# Reading a nanobody interface on ribonuclease VapC

The surface that this nanobody covers on ribonuclease VapC from Cytophagales is mostly helical. Leucines, isoleucines and a phenylalanine form a hydrophobic patch, accompanied by aspartates, glutamines and a threonine. Every structure here is predicted, and every binding outcome is deduced from those models without any measurement.

Target sequence: MIVDSNVIIYAIQPNRDALLQYLLDRIDAIHVSAITKLEVVGFHRLNDVEKDQFETFFDLIKVVDISAAVISTAIRLRQQRRRSLGDSIIAATALLYNLPVLTHNVADFSTVDGLQIISLAEVMNA

Starting nanobody: EVQLVESGGGLVQPGRSLTLSCAASGSDFKILLMGWYRQAPGKQRELVAAIFVERKLYADSVKGRFTISRDNAKNSIYLQMNSLRPEDTALYYCARYYKGDYADTYWGQGTQVTVSS

Modelled complex:
Amino acid sequence: MIVDSNVIIYAIQPNRDALLQYLLDRIDAIHVSAITKLEVVGFHRLNDVEKDQFETFFDLIKVVDISAAVISTAIRLRQQRRRSLGDSIIAATALLYNLPVLTHNVADFSTVDGLQIISLAEVMNA
Amino acid sequence: EVQLVESGGGLVQPGRSLTLSCAASGSDFKILLMGWYRQAPGKQRELVAAIFVERKLYADSVKGRFTISRDNAKNSIYLQMNSLRPEDTALYYCARYYKGDYADTYWGQGTQVTVSS
Repeated sequence: MIVDSNVIIYAIQPNRDALLQYLLDRIDAIHVSAITKLEVVGFHRLNDVEKDQFETFFDLIKVVDISAAVISTAIRLRQQRRRSLGDSIIAATALLYNLPVLTHNVADFSTVDGLQIISLAEVMNA
Repeated sequence: EVQLVESGGGLVQPGRSLTLSCAASGSDFKILLMGWYRQAPGKQRELVAAIFVERKLYADSVKGRFTISRDNAKNSIYLQMNSLRPEDTALYYCARYYKGDYADTYWGQGTQVTVSS
């Protein structure tokens, strides 16, 4: 599955052990876009503890490069509807790899034809 | 190459305790994640307890009953299992994830824990 940036940010919070446990149980199946690593690890307000946890987490998982094919697909998605750069790249990556997106914000991805979406709220309540 | 040796499994009655041990040998590598997994017959492998960057994490089914710990001098991790239940019956695996070009994962052979009357 392709994991959205906000899911990773939530999982590292001290009061989110259940979410972190859920991801670590599936660590071999987790992919992220390189844009997600940039957004999360590149955040200027990270403290040393947060940075260590995020860097360790990204070392455990498959970080998918932003290929020319991903960019071409993201361009088409952005031309269809208003979307952030990050969401367009994540959605494009998921489509090309035929993987679902795990996200808290289902509405951000629900308009992308052919995209499989896993709701974070539903998996944490199951 | 890293080798992991589990021990401490066995047959016990419900309500009893066991301590599992996992000793590692090999080169010093940066450890990204270490922990205990279990697999019961016909079920998927599940993470039971883990140490992730000084955080100790537990599956909900074992919280309050199991405790993970490590002894860096012995290069070992332990799983203290209290108040054992029949549903804890499984093959228990030690795993360690190391930093390399990819995350390298090493697994032990497993140690059987059976909880029955």

Residues are numbered sequentially along each chain, not by an antibody scheme. Each mutant is made from, and compared with, the best design so far, called the parent.

## 1. R55M and L57Y

If R55M and L57Y are introduced, does predicted binding go down? Yes, it drops sharply.

In the parent's CDR2, Arg55 forms a salt bridge with target Asp17, hydrogen-bonds to Gln53 and the backbone of Ile12 and Gln13, and rests against Leu20. Binder Leu57 lies against target Asp17 and Leu20. The mutant cannot be placed reliably. Methionine lacks arginine's polar group, a plausible cause, although the bulkier tyrosine may contribute.

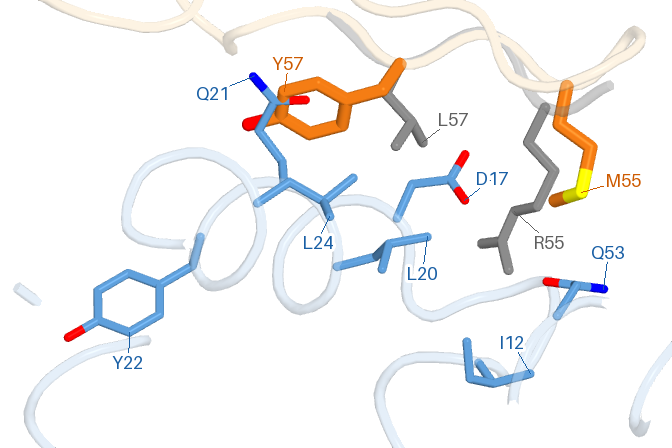
R55M and L57Y are overlaid on the parent's pose near target Asp17 and Leu20, with old side chains gray, new ones orange and target residues blue. Dashes in these pictures mark polar contacts in a single prediction; a bond that most other predictions lack is treated as absent in the text.

## 2. R55G and L57A

Following R55G and L57A, how does the mutant compare with the parent? It is predicted to bind far worse.

Glycine removes the whole arginine side chain, and alanine leaves little to reach target Asp17 and Leu20. No dependable binding mode emerges, and the loss cannot be divided between the edits.

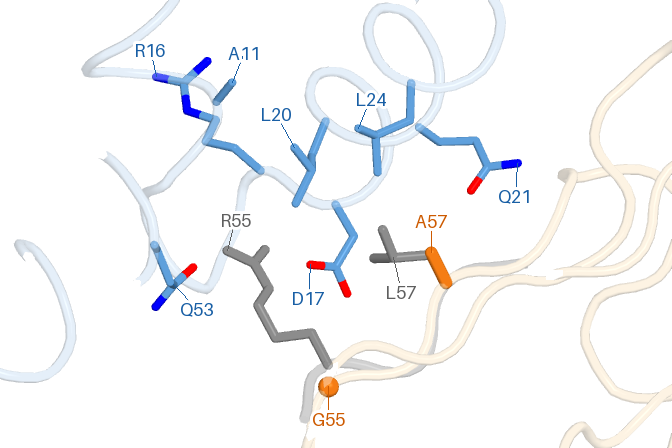
R55G and L57A are overlaid on the parent's pose beside target Asp17, Leu20 and Gln53.

## 3. Y97I

Does Y97I make the nanobody a weaker binder? Yes, much weaker in the prediction.

Tyr97 in CDR3 leans on target Ile27 and Leu60. With isoleucine, the nanobody's placement becomes uncertain. Hydrophobicity alone seems insufficient here, perhaps because a shorter, branched side chain cannot span the gap.

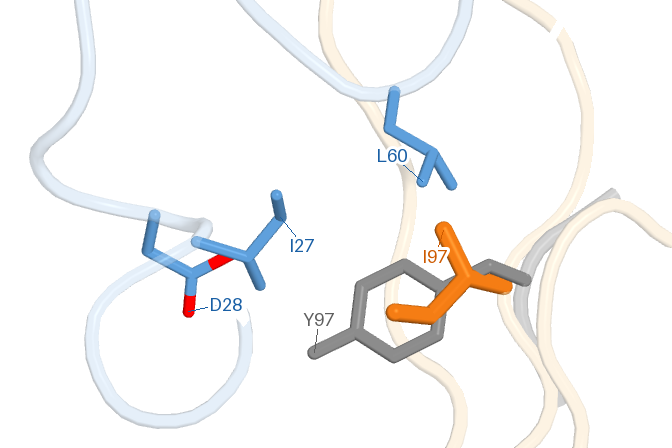
Y97I is shown with target Ile27, Asp28 and Leu60.

## 4. F52Q and A59Q

Do F52Q and A59Q improve recognition of the target? No, predicted recognition worsens greatly.

Phe52 in CDR2 nestles among target Ile12, Leu20, Leu24, Gln53, Thr56, Phe57 and Leu60, whereas binder Ala59 only grazes target Gln21. The mutant yields no trustworthy complex. A polar amide in the ring's largely nonpolar surroundings is the likelier problem, though neither edit is tested alone.

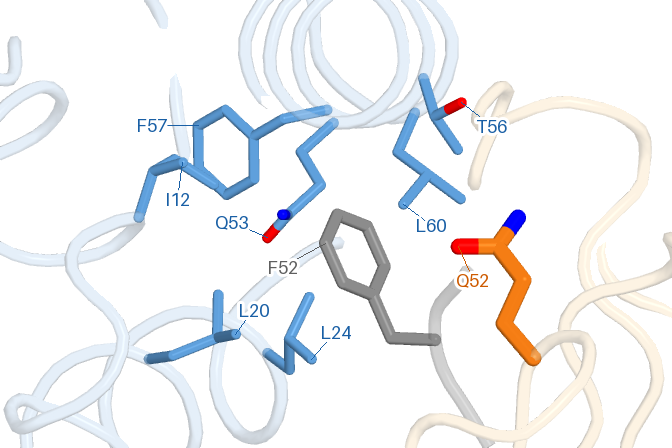
F52Q is overlaid on the parent's pose among target Leu20, Leu24, Phe57 and Leu60.

## 5. Y97R

If Y97R is introduced, does predicted binding fall? No, it rises, and this mutant becomes the parent.

Binder Arg97 gives up tyrosine's contact with target Ile27, keeps the one with Leu60 and adds a salt bridge to Asp28. Arginine probably suits this spot because its long stem can lie along a leucine while its charged tip reaches an acid.

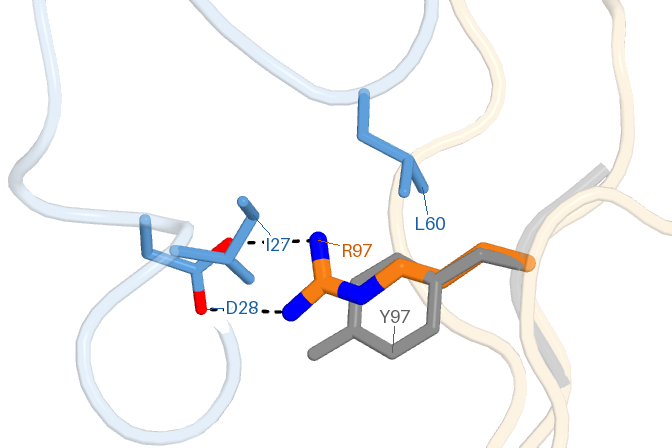
Y97R is shown beside target Ile27, Asp28 and Leu60.

## 6. K30R and R97Y

After K30R and R97Y, how does binding compare with the parent's? It is predicted to be worse, so neither edit is kept.

In CDR1, Arg30 preserves the salt bridge from Lys30 to target Asp52 and adds a hydrogen bond to Thr56. Binder Tyr97 regains target Ile27 but forfeits the salt bridge to Asp28. Since this reverses the previous gain, R97Y is the more likely cause.

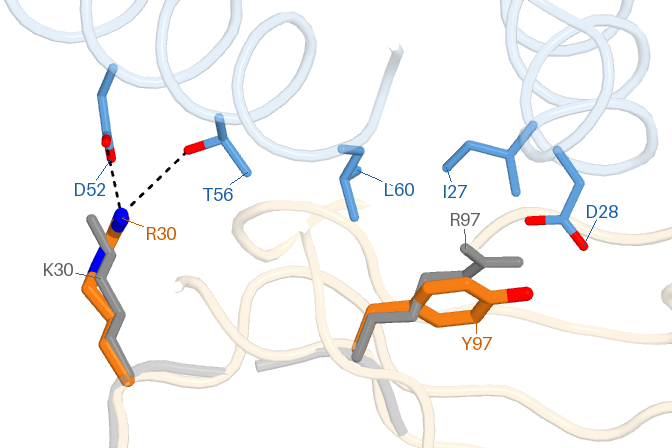
R97Y and K30R appear with target Asp28, Asp52, Thr56 and Leu60.

## 7. A59S and K99H

Do A59S and K99H weaken the binder? Yes, modelled binding is weaker.

In CDR3, histidine still touches target Asp59, but a hydrogen bond replaces lysine's salt bridge. Binder Ser59, like alanine, only brushes target Gln21. Framework Leu47 also loses its backbone hydrogen bond to target Gln21 and its contact with Leu24. Histidine is mostly uncharged at neutral pH, which may matter, but the serine cannot be ruled out.

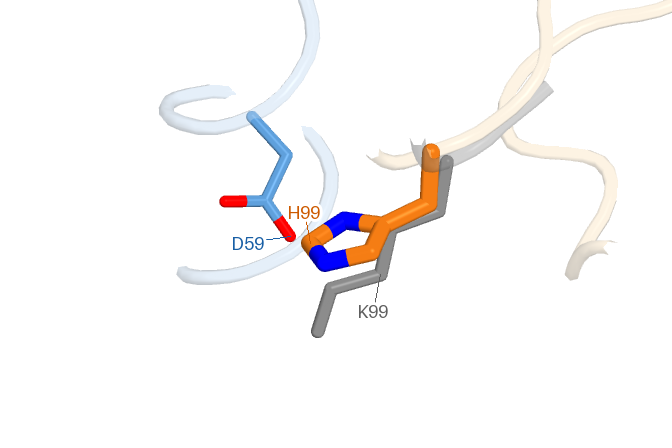
K99H is shown next to target Asp59.

## 8. M34E and T105V

Do M34E and T105V confer better recognition? Yes, predicted recognition improves, and both edits join Y97R in the parent.

Neither position 34 in CDR1 nor position 105 in CDR3 touches the target consistently, before or after. The contacts do not explain the gain or show which edit supplies it.

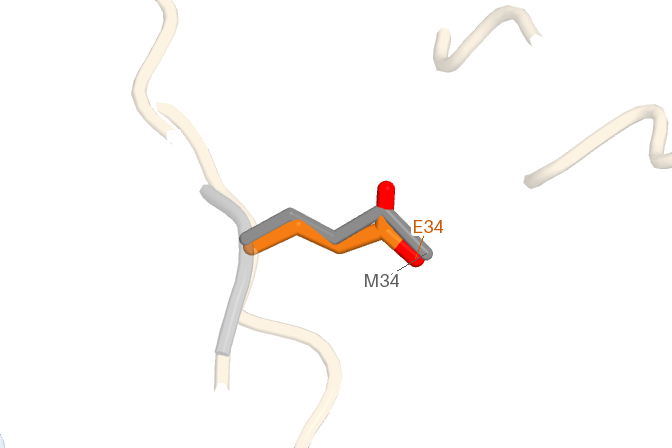
M34E is shown with no target residue close enough to draw.

## 9. D28T

With D28T in the nanobody, does predicted binding go down? No, it holds about steady, and the parent is retained.

The binder's own Asp28, in CDR1, has no lasting contact with the target, and neither does threonine. The charge at this position appears to matter little.

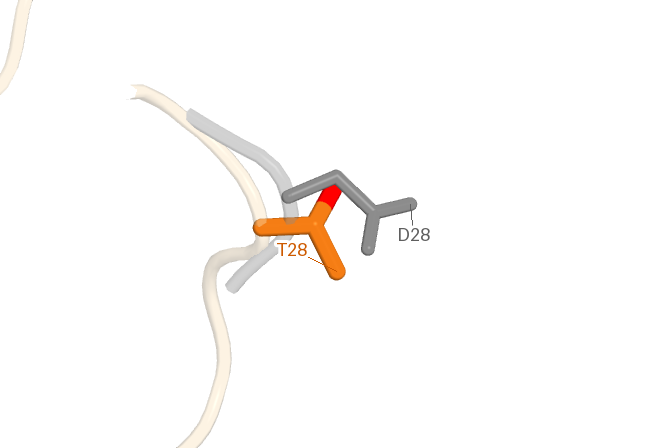
D28T appears without target residues, as none lies near enough.

## 10. V53I

Following V53I, how does the mutant stand against the parent? It is predicted to bind far worse.

Val53 in CDR2 sits against target Gln53 and Thr56, while isoleucine keeps only Gln53. Binder Phe52 loses target Ile12, and binder Leu47 loses its hydrogen bond to Gln21 and its contact with Leu24. A new hydrogen bond from binder Tyr37 to the backbone of target Leu24 does not compensate. One extra carbon may be enough to shift a close-fitting interface.

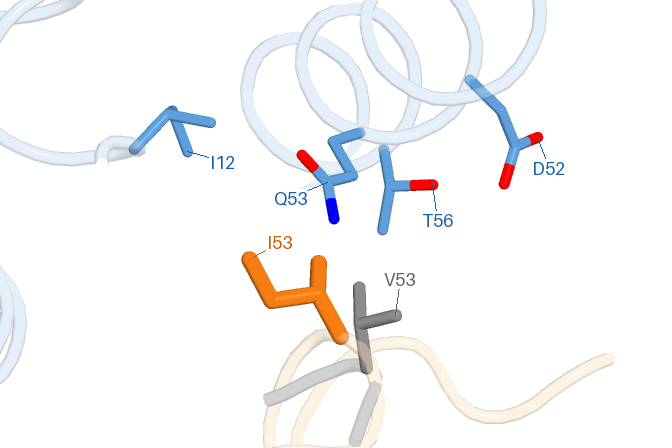
V53I is shown with target Ile12, Asp52, Gln53 and Thr56.

## 11. L32N and F52N

Do L32N and F52N make a weaker binder? Yes, the predicted loss is large.

Leu32 in CDR1 covers target Thr56, Asp59 and Leu60, adjoining the patch beneath binder Phe52. With two asparagines, no reliable complex is found. These small polar side chains are probably poor partners for the target's leucines, though their separate effects are unknown.

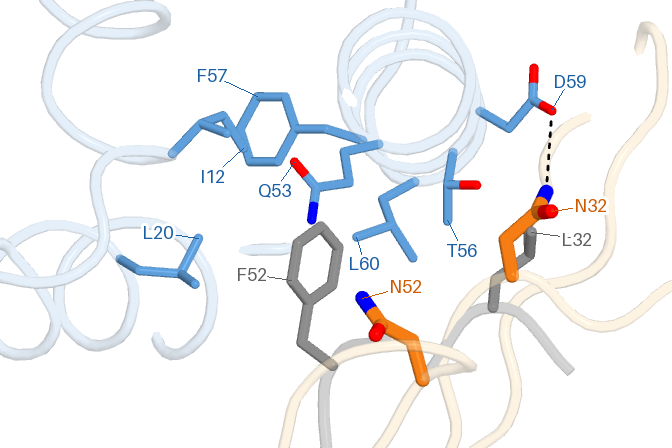
F52N and L32N appear with target Ile12, Leu20, Thr56, Phe57 and Leu60.

## 12. F52I

Does F52I improve recognition of VapC? No, computed recognition is far poorer.

Of the ring's many target neighbours, isoleucine reaches only Thr56. Binder Leu47 also stops packing against target Asp25, and binder Arg55 loses its hydrogen bond to Gln53. This lone edit suggests that the site needs phenylalanine's size and flat shape as well as its hydrophobicity.

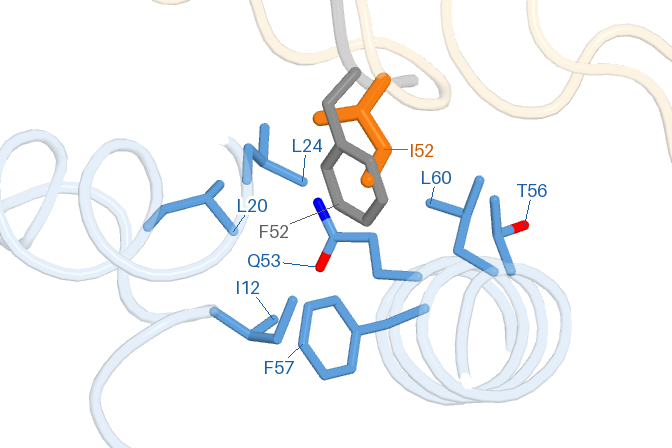
F52I is shown among target Ile12, Leu20, Leu24, Thr56 and Phe57.

## 13. R55M and Y58L

If R55M and Y58L go in, does predicted binding decline? Yes, it drops.

Binder Met55 stays against target Leu20 but loses the Asp17 salt bridge and all of arginine's hydrogen bonds. Binder Phe52 also parts from target Gln53. Position 58 in CDR2 only skims target Gln21 with either side chain, so the missing polar network is the more plausible explanation.

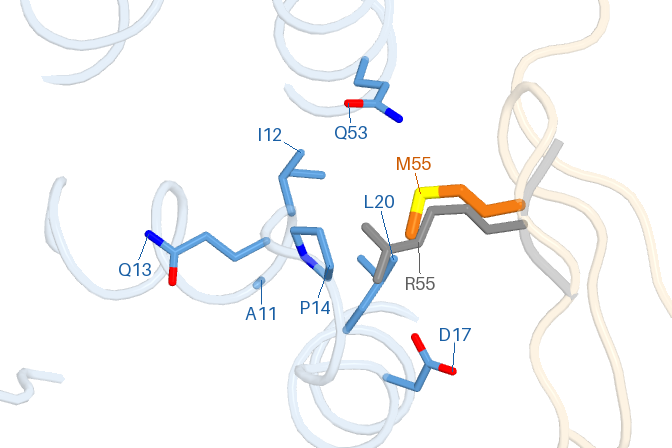
R55M is shown near target Ile12, Gln13, Asp17, Leu20 and Gln53.

## 14. L57V and Y102P

After L57V and Y102P, how does the mutant compare with the parent? It is predicted to bind better, and both edits are carried forward.

Binder Val57 keeps leucine's contacts with target Asp17 and Leu20 and adds Gln21. Position 102 in CDR3 makes no steady contact either way, while binder Lys99 loses its packing against target Asp59 but keeps the salt bridge. Valine may fit the helix better, or proline may stiffen the loop, but neither can be credited alone.

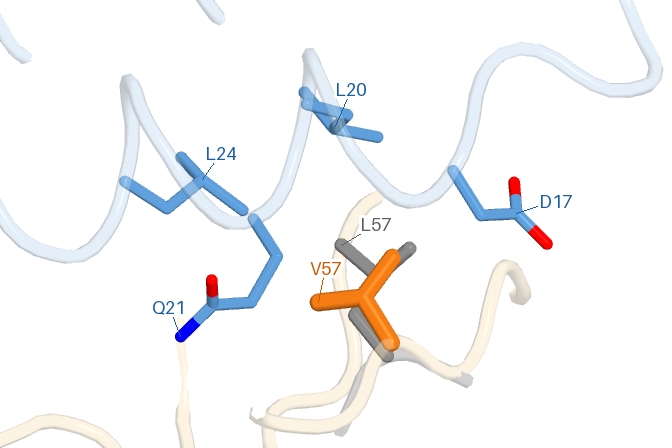
L57V is shown with target Asp17, Leu20, Gln21 and Leu24.

## 15. L32T and A59S

Do L32T and A59S weaken binding? Yes, it is expected to be weaker.

Binder Thr32 still meets target Thr56 and Leu60 but no longer reaches Asp59. Binder Ser59 hardly touches target Gln21, and Leu47 loses its backbone hydrogen bond to that residue. Shortening position 32 may be costly, but that same bond disappears in both mutants carrying A59S, so the serine may share responsibility.

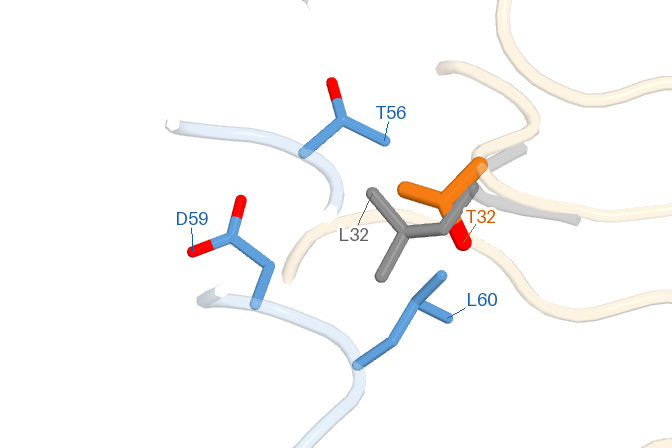
L32T is shown beside target Thr56, Asp59 and Leu60.

## 16. L32F and R55G

Do L32F and R55G give better recognition? No, predicted recognition deteriorates sharply.

In this parent, Arg55 bonds to the backbone of target Ala11 as well as to its earlier partners, and glycine has no side chain to do so. Phenylalanine might also crowd binder Leu32's site by target Thr56, Asp59 and Leu60. With no convincing placement for the mutant, both explanations remain inferences.

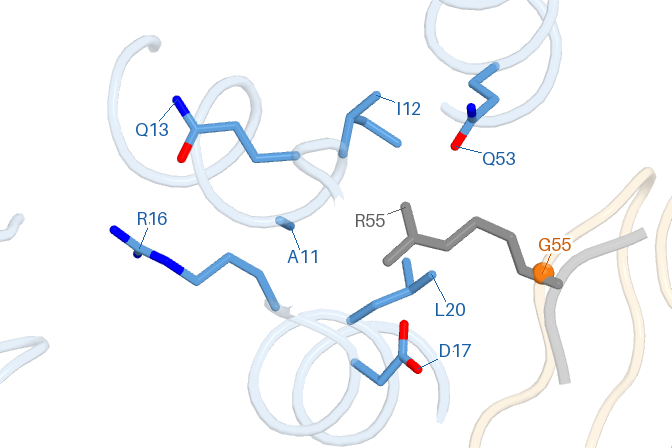
R55G is overlaid on the parent's pose near target Ala11, Ile12, Gln13 and Asp17.

## 17. R97Y and D104I

If R97Y and D104I are introduced, does predicted binding go down? No, it stays about level, and the parent is kept.

Binder Tyr97 loses the salt bridge to target Asp28 but now touches and hydrogen-bonds to that residue, while lying against Ile27 and Leu60. Position 104 in CDR3 has no steady contact before or after. The hydrogen bond may explain why tyrosine is tolerated this time, or D104I may offset a loss indirectly.

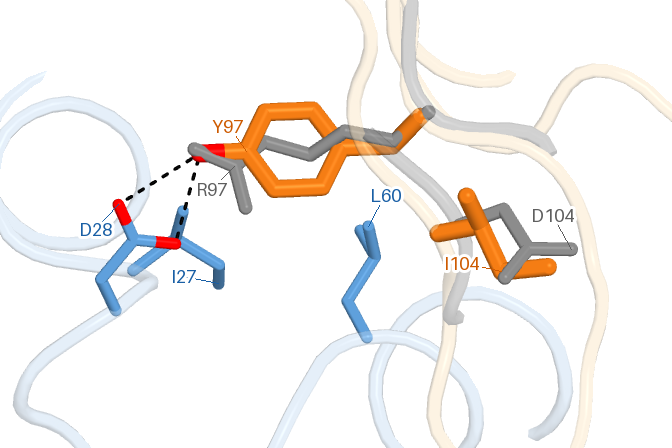
R97Y and D104I appear with target Ile27, Asp28 and Leu60.

## What VapC wants from a binder

The best design is mutant 14, which carries M34E, L57V, Y97R, Y102P and T105V. It is predicted to bind far better than the starting nanobody, with a confidently modelled interface.

Final sequence: EVQLVESGGGLVQPGRSLTLSCAASGSDFKILLEGWYRQAPGKQRELVAAIFVERKVYADSVKGRFTISRDNAKNSIYLQMNSLRPEDTALYYCARRYKGDPADVYWGQGTQVTVSS

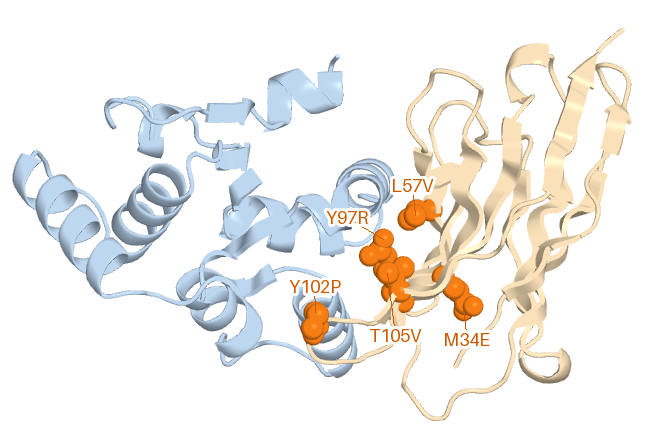
The final complex shows the target in pale blue and the binder in pale orange, with side chains that differ from the start as orange spheres.

The predictions favor a closely fitted hydrophobic centre: an aromatic Phe52, a compact Val53 and a leucine at 32. Binder Leu33 and Leu47, never edited, help cover target Leu24, while Val57 lies against target Asp17, Leu20 and Gln21.

Around this centre, they favor long, positive side chains facing the target's aspartates. Binder Arg55 pairs with Asp17 and bonds to the target backbone, while binder Lys30, Arg97 and Lys99 pair with Asp28, Asp52 and Asp59, respectively. Tyrosine can serve at 97 in one setting, where it also reaches target Asp28.

The models argue against smaller or polar residues at binder position 52, isoleucine at 53 or 97, and removing Arg55. Replacements of Leu32, Ala59 and Lys99 also fare poorly, though only paired edits test them. Positions without steady contacts still deserve attention, since M34E and T105V together improve predicted binding.